The target is a C40 family peptidase from Clostridium: MTSDNIIAYASGFLGTRYVWGGTSPDPGFDCSGFVQYVYEHFGVHIGRTTYDQIKDGTEVSLDKLKPGDLVFFGTKQDPHHVGMYIGFGAYIHAPHTGDFIKVSPLNRSDYLTARRVM

The starting binder is an antibody Fv: VH: EVQLVQSGAEVKKPGESLKISCKGSGYNFEDYMIGWVRQMPGEGLEWLGIIDPYSSSAKYSPSFQGQVTISVDKSINTAYLHWSSLKASDTAMYFCARLSDLEDSDGGYYPVFDPWGQGTLVTVSS VL: EIQMTQSPSTLSASVGDRVTITCRASQSVYLRLAWYQQKPGKAPKLLIYKASSLYSGVPSRFSASGSGTEFTLTISGLQPDDFATYYCQQVLEAPLAFGQGTKVEIK

The two are predicted to dock like this:
């Protein structure tokens, strides 16, 4: 399992619906359901929610991010969003209701932490 | 303007069927879930369930599972609450509401119910 | 299932009063809590999202705080328009339970 294989698999879901509580490509994913589904394909088991996933794997500082690392947004009290770092200052995620899985620049003011699960 | 408009008040007898409606406008109907809420006379709000208009998949409160059916007709942007056989205890006000995602000033998104339909009063008496 | 409990059930107050309503969750809902105002015969209206953020157009006399399992809604300088019933709702996971409501009545 390489980071290139994980990123390639994740990228296959670009344009999939965001669905509140979603865990599969049909009918769609929420943020934590998306990254869970991707890693499950590679036999890596992470929690269902951001509140669980922020405890999985090992913490990674921003300057040591590698493709495949989970990136979290919010506060310690409310890690409200998660995505997957894909390199080049960008991450892939299921963003919110009314939107689709997309790549966004990793420049959010609510960046919280990262976790390496592979 | 995002709006939910519900069908008018109903007066029914026990054992009759009923389907009340909630029509969405001003947005892409399939993009947002619709919740249903009951309020019995003089009582609080009770969450009945929620439906994804795209997939037609519904989730129900365990207290209401099997008592009502939530459905959609996405060709006319309408959600429904359906009873096959009404009981007097079904007398209540029924609201629909859209599950929206509000962006906070820090860029996060937080689910809320907004807007709400105006309500449909259902009266079931023998 | 996450249960939401409000206190008090009924509250009598006068115009100008400061009132506080409490909402408790049976387990942590983090900041995934909303507050609604409802007047008789009308649909609920959103007041607060994210536990403490005022929805657009809501007067600044409304404020809210809390996280996890304990939340409060405060009205500072109660106005005639504020006599209504107030509900909290957890929006973390289905079933998306409401508190039982707090009716604010004129004294």
């Amino acid at each position: 399992m390489t980071s290139d294989n994980i990123i390639a698999y994740a990228s296959g879901f670009l344009g999939t619906r965001y669905v509140w509580g979603g865990t599969s490509p049909d009918p769609g994913f929420d943020c934590s359901g998306f990254v869970q589904y991707v890693y499950e394909h590679f036999g890596v088991h992470i929690g269902r929610t951001t509140y669980d996933q922020i405890k999985d794997g090992t913490e990674v500082s921003l300057d040591k991010l590698k493709p495949g690392d989970l990136v979290f947004f919010g506060t310690k009290q409310d890690p409200h969003h998660v995505g997957m770092y894909i390199g080049f200052g960008a991450y892939i995620h299921a963003p919110h209701t009314g939107d689709f899985i997309k790549v966004s620049p990793l420049n959010r003011s609510d960046y919280l932490t990262a976790r390496r699960v592979m | 303007e995002v709006q939910l408009v519900q069908s008018g008040a109903e007066v029914k007898k026990p054992g009759e069927s009923l389907k009340i409606s909630c029509k969405g406008s001003g947005y892409n109907f399939e993009d947002y879930m619709i919740g249903w809420v009951r309020q019995m006379p003089g009582e609080g709000l009770e969450w009945l369930g929620i439906i994804d208009p795209y997939s037609s998949s519904a989730k129900y409160s365990p207290s209401f599972q099997g008592q009502v059916t939530i459905s959609v007709d996405k060709s006319i942007n309408t959600a429904y609450l359906h009873w096959s056989s009404l009981k007097a205890s079904d007398t209540a006000m029924y609201f629909c509401a859209r599950l929206s995602d509000l962006e906070d000033s820090d860029g996060g998104y937080y689910p809320v119910f907004d807007p709400w339909g105006q309500g449909t009063l259902v009266t079931v008496s023998s | 299932e996450i249960q939401m409990t409000q206190s008090p059930s009924t509250l009598s107050a006068s115009v100008g009063d400061r009132v506080t309503i409490t909402c408790r969750a049976s387990q942590s809902v983090y900041l995934r809590l909303a507050w609604y105002q409802q007047k008789p015969g009308k649909a609920p209206k959103l007041l607060i999202y994210k536990a403490s953020s005022l929805y657009s157009g809501v007067p600044s006399r409304f404020s809210a705080s809390g996280s996890g399992t304990e939340f409060t809604l405060t009205i500072s300088g109660l106005q005639p328009d504020d006599f209504a019933t107030y509900y909290c709702q957890q929006v973390l996971e289905a079933p998306l339970a409401f508190g039982q409501g707090t009716k604010v009545e004129i004294k």

Residues are numbered sequentially along each chain, not by an antibody scheme. The site consists mostly of loops. The heavy chain meets target Arg17, His96 and Thr97, the light chain meets target Tyr51 and Asp78, and both reach target Trp20 and His80. All structures and outcomes here come from computational prediction, not measurement.

## Round 1: Ser55, Tyr109 and Leu31

Heavy-chain Ser55Leu and Tyr109Asn are combined with light-chain Leu31Ala. Ser55 grazes target Pro27, Tyr109 packs against and hydrogen-bonds to target His96, and Leu31 rests on target Asp78.

The set is predicted to be strongly deleterious. Leu55 packs against Pro27 and Ala31 still meets Asp78, but Asn109 trades His96 for target Tyr18. Losing the aromatic contact may contribute, although no replacement is isolated.

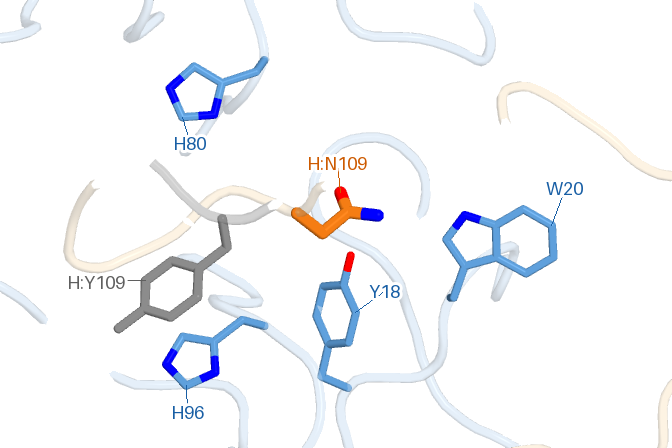
Heavy-chain Tyr109Asn, with the old side chain gray, the new one orange, and target Tyr18, Trp20, His80 and His96 blue. The close-ups each come from a single predicted structure, whose polar contacts are dashed; the description keeps to bonds found in a majority of the models.

## Round 2: Asp101

Heavy-chain Asp101Gly removes a side chain that lies against target Thr97 and hydrogen-bonds to its backbone and hydroxyl.

This is predicted to be very harmful. Gly101 makes no lasting contact, and a new bond from heavy-chain Tyr109 to Thr97 apparently cannot compensate. The carboxylate probably anchors CDR-H3 to this target loop.

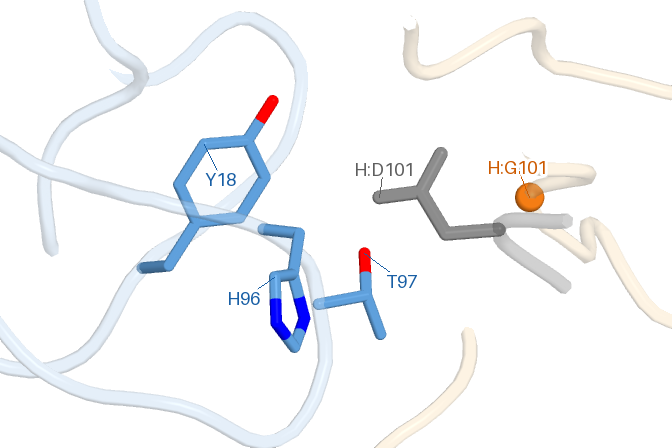
Heavy-chain Asp101Gly with target Tyr18, His96 and Thr97.

## Round 3: Met33, Tyr54 and Tyr110

The heavy chain receives Met33Ile, Tyr54Trp and Tyr110Leu. The original residues sit against target Trp20, Arg17 and His80, respectively.

Together they are predicted to be strongly deleterious. Ile33 and Trp54 keep their partners, but Leu110 disengages. The binder shifts, and heavy-chain Asp101 and Tyr109 lose their packing against target Thr97 and His96, which may explain the cost.

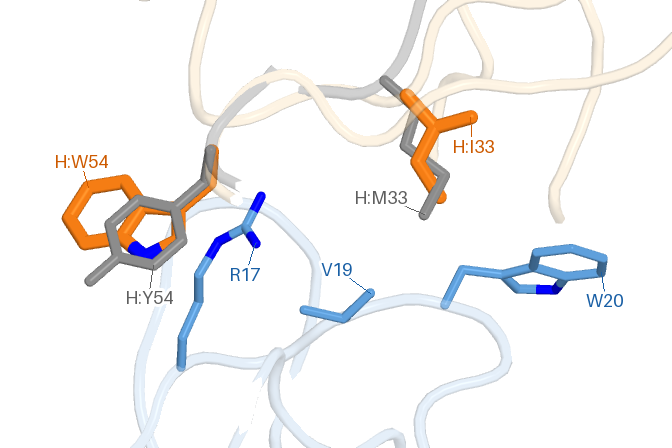
Heavy-chain Met33Ile and Tyr54Trp with target Arg17, Val19 and Trp20.

## Round 4: Tyr30

Light-chain Tyr30Lys exchanges a ring that rests on target Tyr51 for a flexible, charged side chain.

The replacement is predicted to be very harmful. Lys30 still reaches Tyr51, but heavy-chain Asp101 loses its hold on target Thr97. Aromatic packing here may help position the whole Fv.

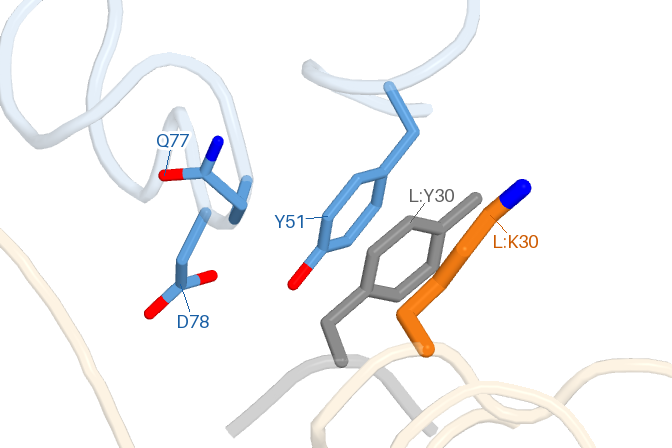
Light-chain Tyr30Lys with target Tyr51, Gln77 and Asp78.

## Round 5: Ser55, Gly107 and Leu31

Heavy-chain Ser55Gly and Gly107Asp accompany light-chain Leu31Ile. Ser55 brushes target Pro27, Gly107 skims target Arg108 and Asp110, and Leu31 contacts target Asp78.

The combination is predicted to be harmful. Gly55 has no stable partner, Ile31 retains Asp78, and Asp107 makes only glancing contacts, with no salt bridge to Arg108. An acid near Asp110 may be unfavorable, or the loop may need glycine's flexibility.

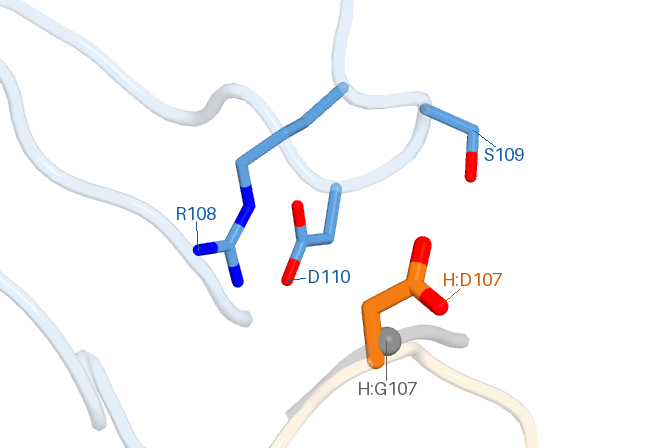
Heavy-chain Gly107Asp with target Arg108, Ser109 and Asp110.

## Round 6: Gly107 and Ala94

Heavy-chain Gly107Thr is paired with light-chain Ala94Val. The glycine lightly touches target Arg108 and Asp110, and the alanine just reaches target Trp20.

The pair is predicted to be deleterious. Thr107 gains a hydrogen bond to Asp110 and Val94 packs against Trp20, so the contacts do not explain the result. Loss of Gly107, shared with round 5, may strain the loop.

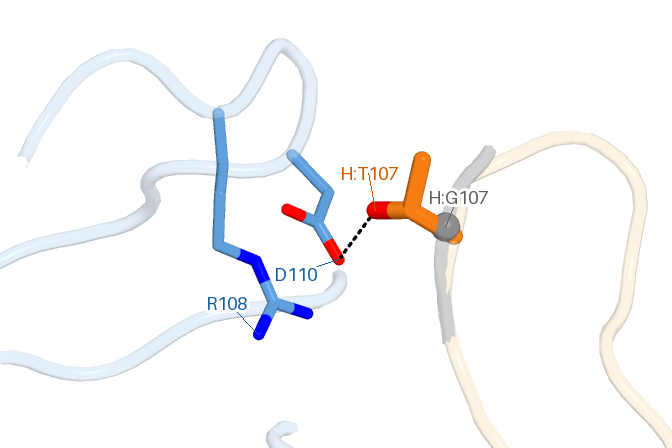
Heavy-chain Gly107Thr with target Arg108 and Asp110.

## Round 7: Val91 and Ala94

Light-chain Val91Thr and Ala94Tyr alter two CDR-L3 residues that only graze target Trp20.

This pair is predicted to be beneficial, and the variant replaces the starting design as the current lead. Thr91 remains marginal, while Tyr94 packs against Trp20 and heavy-chain Asp106 gains a backbone hydrogen bond to target His80. A broad ring against the indole plausibly helps, though Thr91 may also contribute.

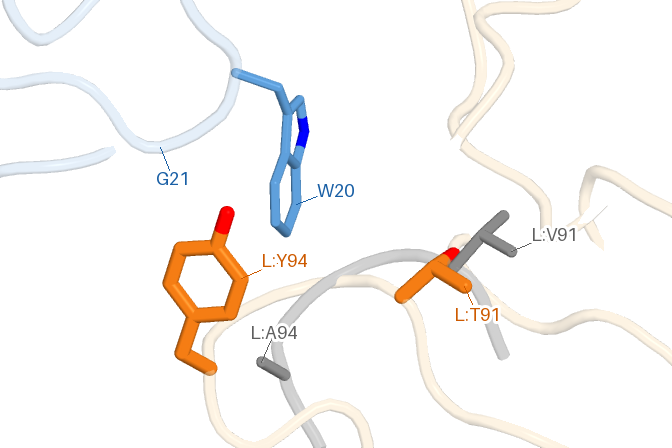
Light-chain Ala94Tyr and Val91Thr with target Trp20 and Gly21.

## Round 8: Asp101 and Arg32

Heavy-chain Asp101Asn and light-chain Arg32Thr each remove a charge. In the current lead, Asp101 hydrogen-bonds to target Thr97 and Arg32 to target Tyr51.

The change is predicted to be strongly deleterious. The binder cannot be placed reliably, so neither new contacts nor a cause can be assigned.

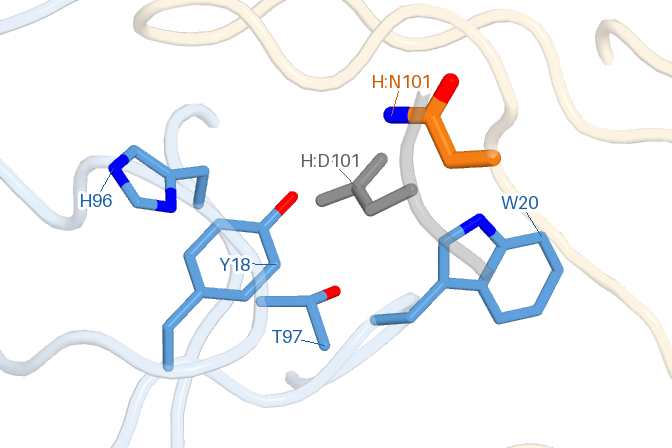
Heavy-chain Asp101Asn with target Tyr18, Trp20, His96 and Thr97.

## Round 9: Asp31

Heavy-chain Asp31Val changes a CDR-H1 residue in faint contact with target Thr97 and Gly98.

It is predicted to be helpful and joins the current lead. Val31 touches the same residues just as faintly, leaving the gain unexplained by contacts. One possibility is that removing an unpaired charge lowers the cost of shedding water at the interface edge.

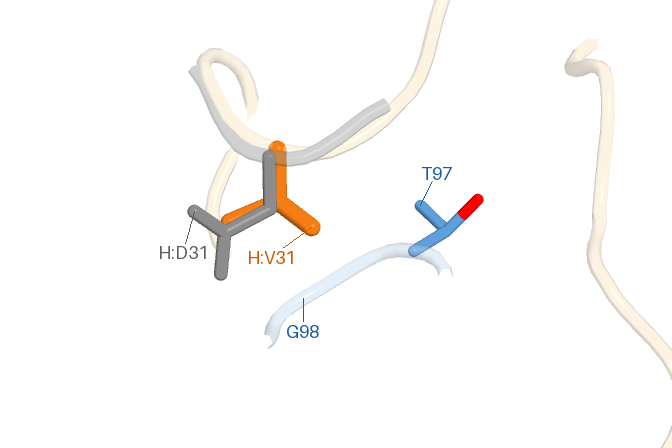
Heavy-chain Asp31Val with target Thr97 and Gly98.

## Round 10: Ser53

Light-chain Ser53Asn affects a CDR-L2 position with no persistent target contact.

The replacement is predicted to be neutral and is not kept. Asn53 also stays clear of the target, which probably explains the tolerance despite small contact changes elsewhere.

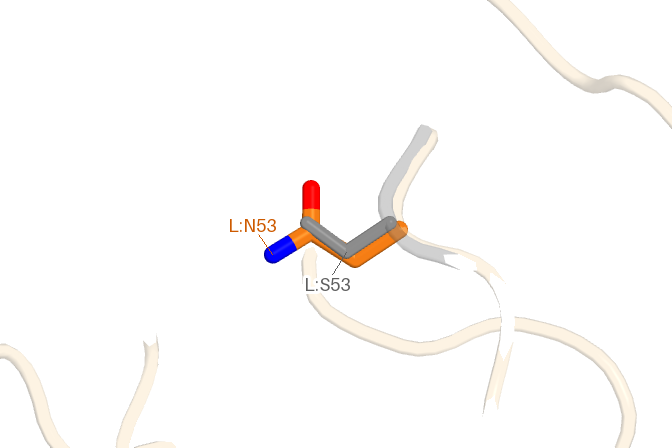
Light-chain Ser53Asn, with no target residue near enough to draw.

## Round 11: Asp101

Heavy-chain Asp101Glu lengthens the acid that hydrogen-bonds to target Thr97.

This is predicted to be harmless but brings no gain, so the current lead keeps aspartate. Glu101 preserves the Thr97 bonds and adds one to target Tyr18. Unlike glycine, either acid appears able to anchor the loop.

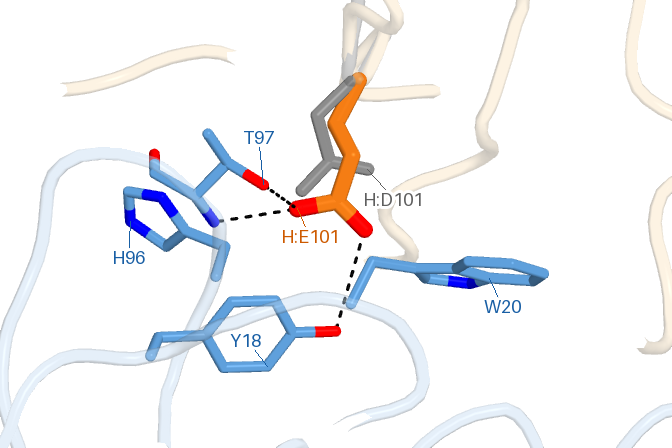
Heavy-chain Asp101Glu with target Tyr18, Trp20, His96 and Thr97.

## Round 12: Met33, Tyr109 and Arg32

Heavy-chain Met33Trp and Tyr109Thr come with light-chain Arg32Tyr. In the current lead, Met33 brushes target Trp20, Tyr109 lies against target His96, and Arg32 hydrogen-bonds to target Tyr51.

The trio is predicted to be very harmful, and no trustworthy binding geometry emerges. Crowding by the new rings and loss of existing contacts are both possible causes.

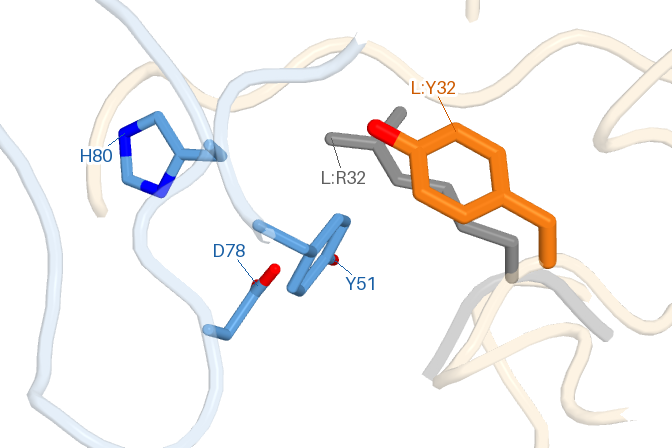
Light-chain Arg32Tyr with target Tyr51, Asp78 and His80.

## Round 13: Asp52 and Arg32

Heavy-chain Asp52Leu is combined with light-chain Arg32Lys. Asp52 forms a salt bridge with target Arg17, while Arg32 hydrogen-bonds to target Tyr51.

These replacements are predicted to be strongly deleterious. The binder docks differently, with Leu52 against target Val103 and Lys32 just reaching target Asp63. Leucine cannot pair with Arg17 and lysine lacks arginine's hydrogen-bonding geometry, so either could unsettle the original placement.

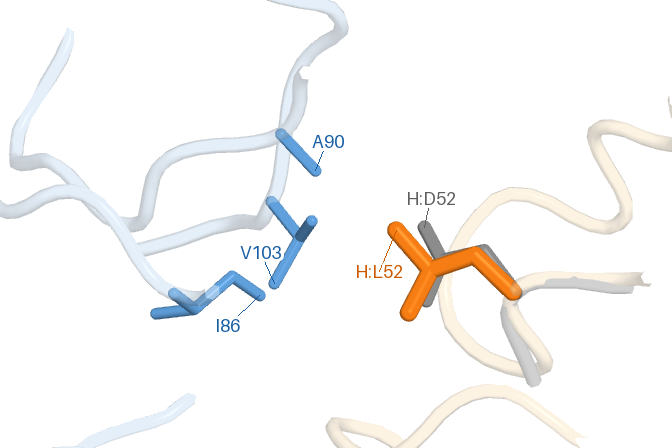
Heavy-chain Asp52Leu, with the old binder laid onto the new pose, beside target Ile86, Ala90 and Val103.

## Round 14: Met33, Tyr54 and Asp101

The heavy chain receives Met33Gln, Tyr54Pro and Asp101Glu. Met33 grazes target Trp20, Tyr54 rests on target Arg17, and Asp101 bonds to target Thr97.

The set is predicted to be beneficial and enters the current lead. Gln33 packs against target Val19 and hydrogen-bonds to the Trp20 backbone. Pro54 keeps the Arg17 contact, Glu101 engages target Tyr18 as well as Thr97, and heavy-chain Asp52 and Ser57 settle against target Pro27. Because Asp101Glu alone is predicted to be neutral, the gain probably involves glutamine's polar amide, a closer CDR-H2 fit with proline, or both.

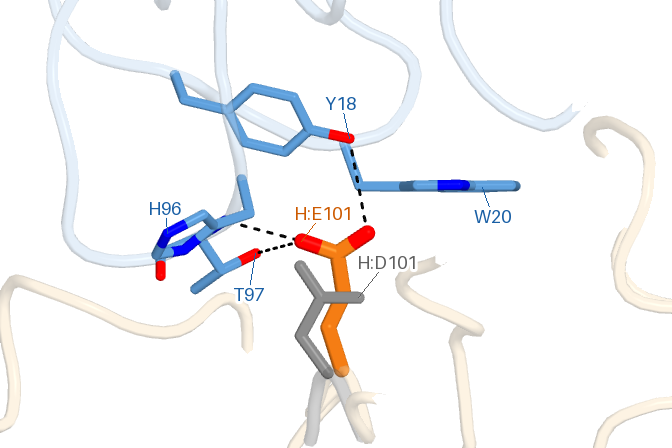
Heavy-chain Asp101Glu with target Tyr18, Trp20, His96 and Thr97.

## The resulting design

The best design, from round 14, carries heavy-chain Asp31Val, Met33Gln, Tyr54Pro and Asp101Glu with light-chain Val91Thr and Ala94Tyr. It is predicted to be far better than the start, and its interface is modelled with confidence.

Its sequence is: VH: EVQLVQSGAEVKKPGESLKISCKGSGYNFEVYQIGWVRQMPGEGLEWLGIIDPPSSSAKYSPSFQGQVTISVDKSINTAYLHWSSLKASDTAMYFCARLSELEDSDGGYYPVFDPWGQGTLVTVSS VL: EIQMTQSPSTLSASVGDRVTITCRASQSVYLRLAWYQQKPGKAPKLLIYKASSLYSGVPSRFSASGSGTEFTLTISGLQPDDFATYYCQQTLEYPLAFGQGTKVEIK

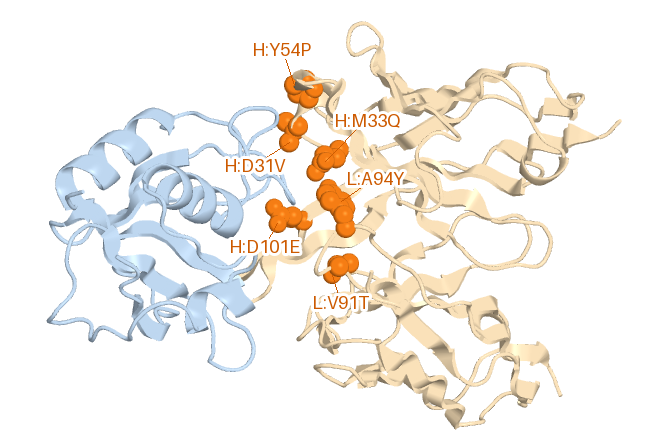
The final complex, with the target pale blue, the binder pale orange, and side chains that differ from the start as orange spheres.

## What the predictions favor

The clearest preferences come from single replacements. The predictions favor an acid of either length at heavy-chain 101 for target Thr97, tyrosine over lysine at light-chain 30 for target Tyr51, and valine over aspartate at heavy-chain 31.

Combined replacements give less certain guidance. The favored interface surrounds target Trp20 with nonpolar surfaces from heavy-chain Leu99 and Pro111 and light-chain Tyr94 and Leu96, while Tyr94 and heavy-chain Gln33 hydrogen-bond to its backbone. Target Arg17 pairs with an acid at heavy-chain 52 and accepts compact proline at 54.

Changes to avoid include stripping the side chain from heavy-chain 101 and, more tentatively, replacing light-chain Arg32 or heavy-chain Asp52, Gly107, Tyr109 or Tyr110. Every combination that alters one of these five is predicted to be harmful, even when it adds contacts.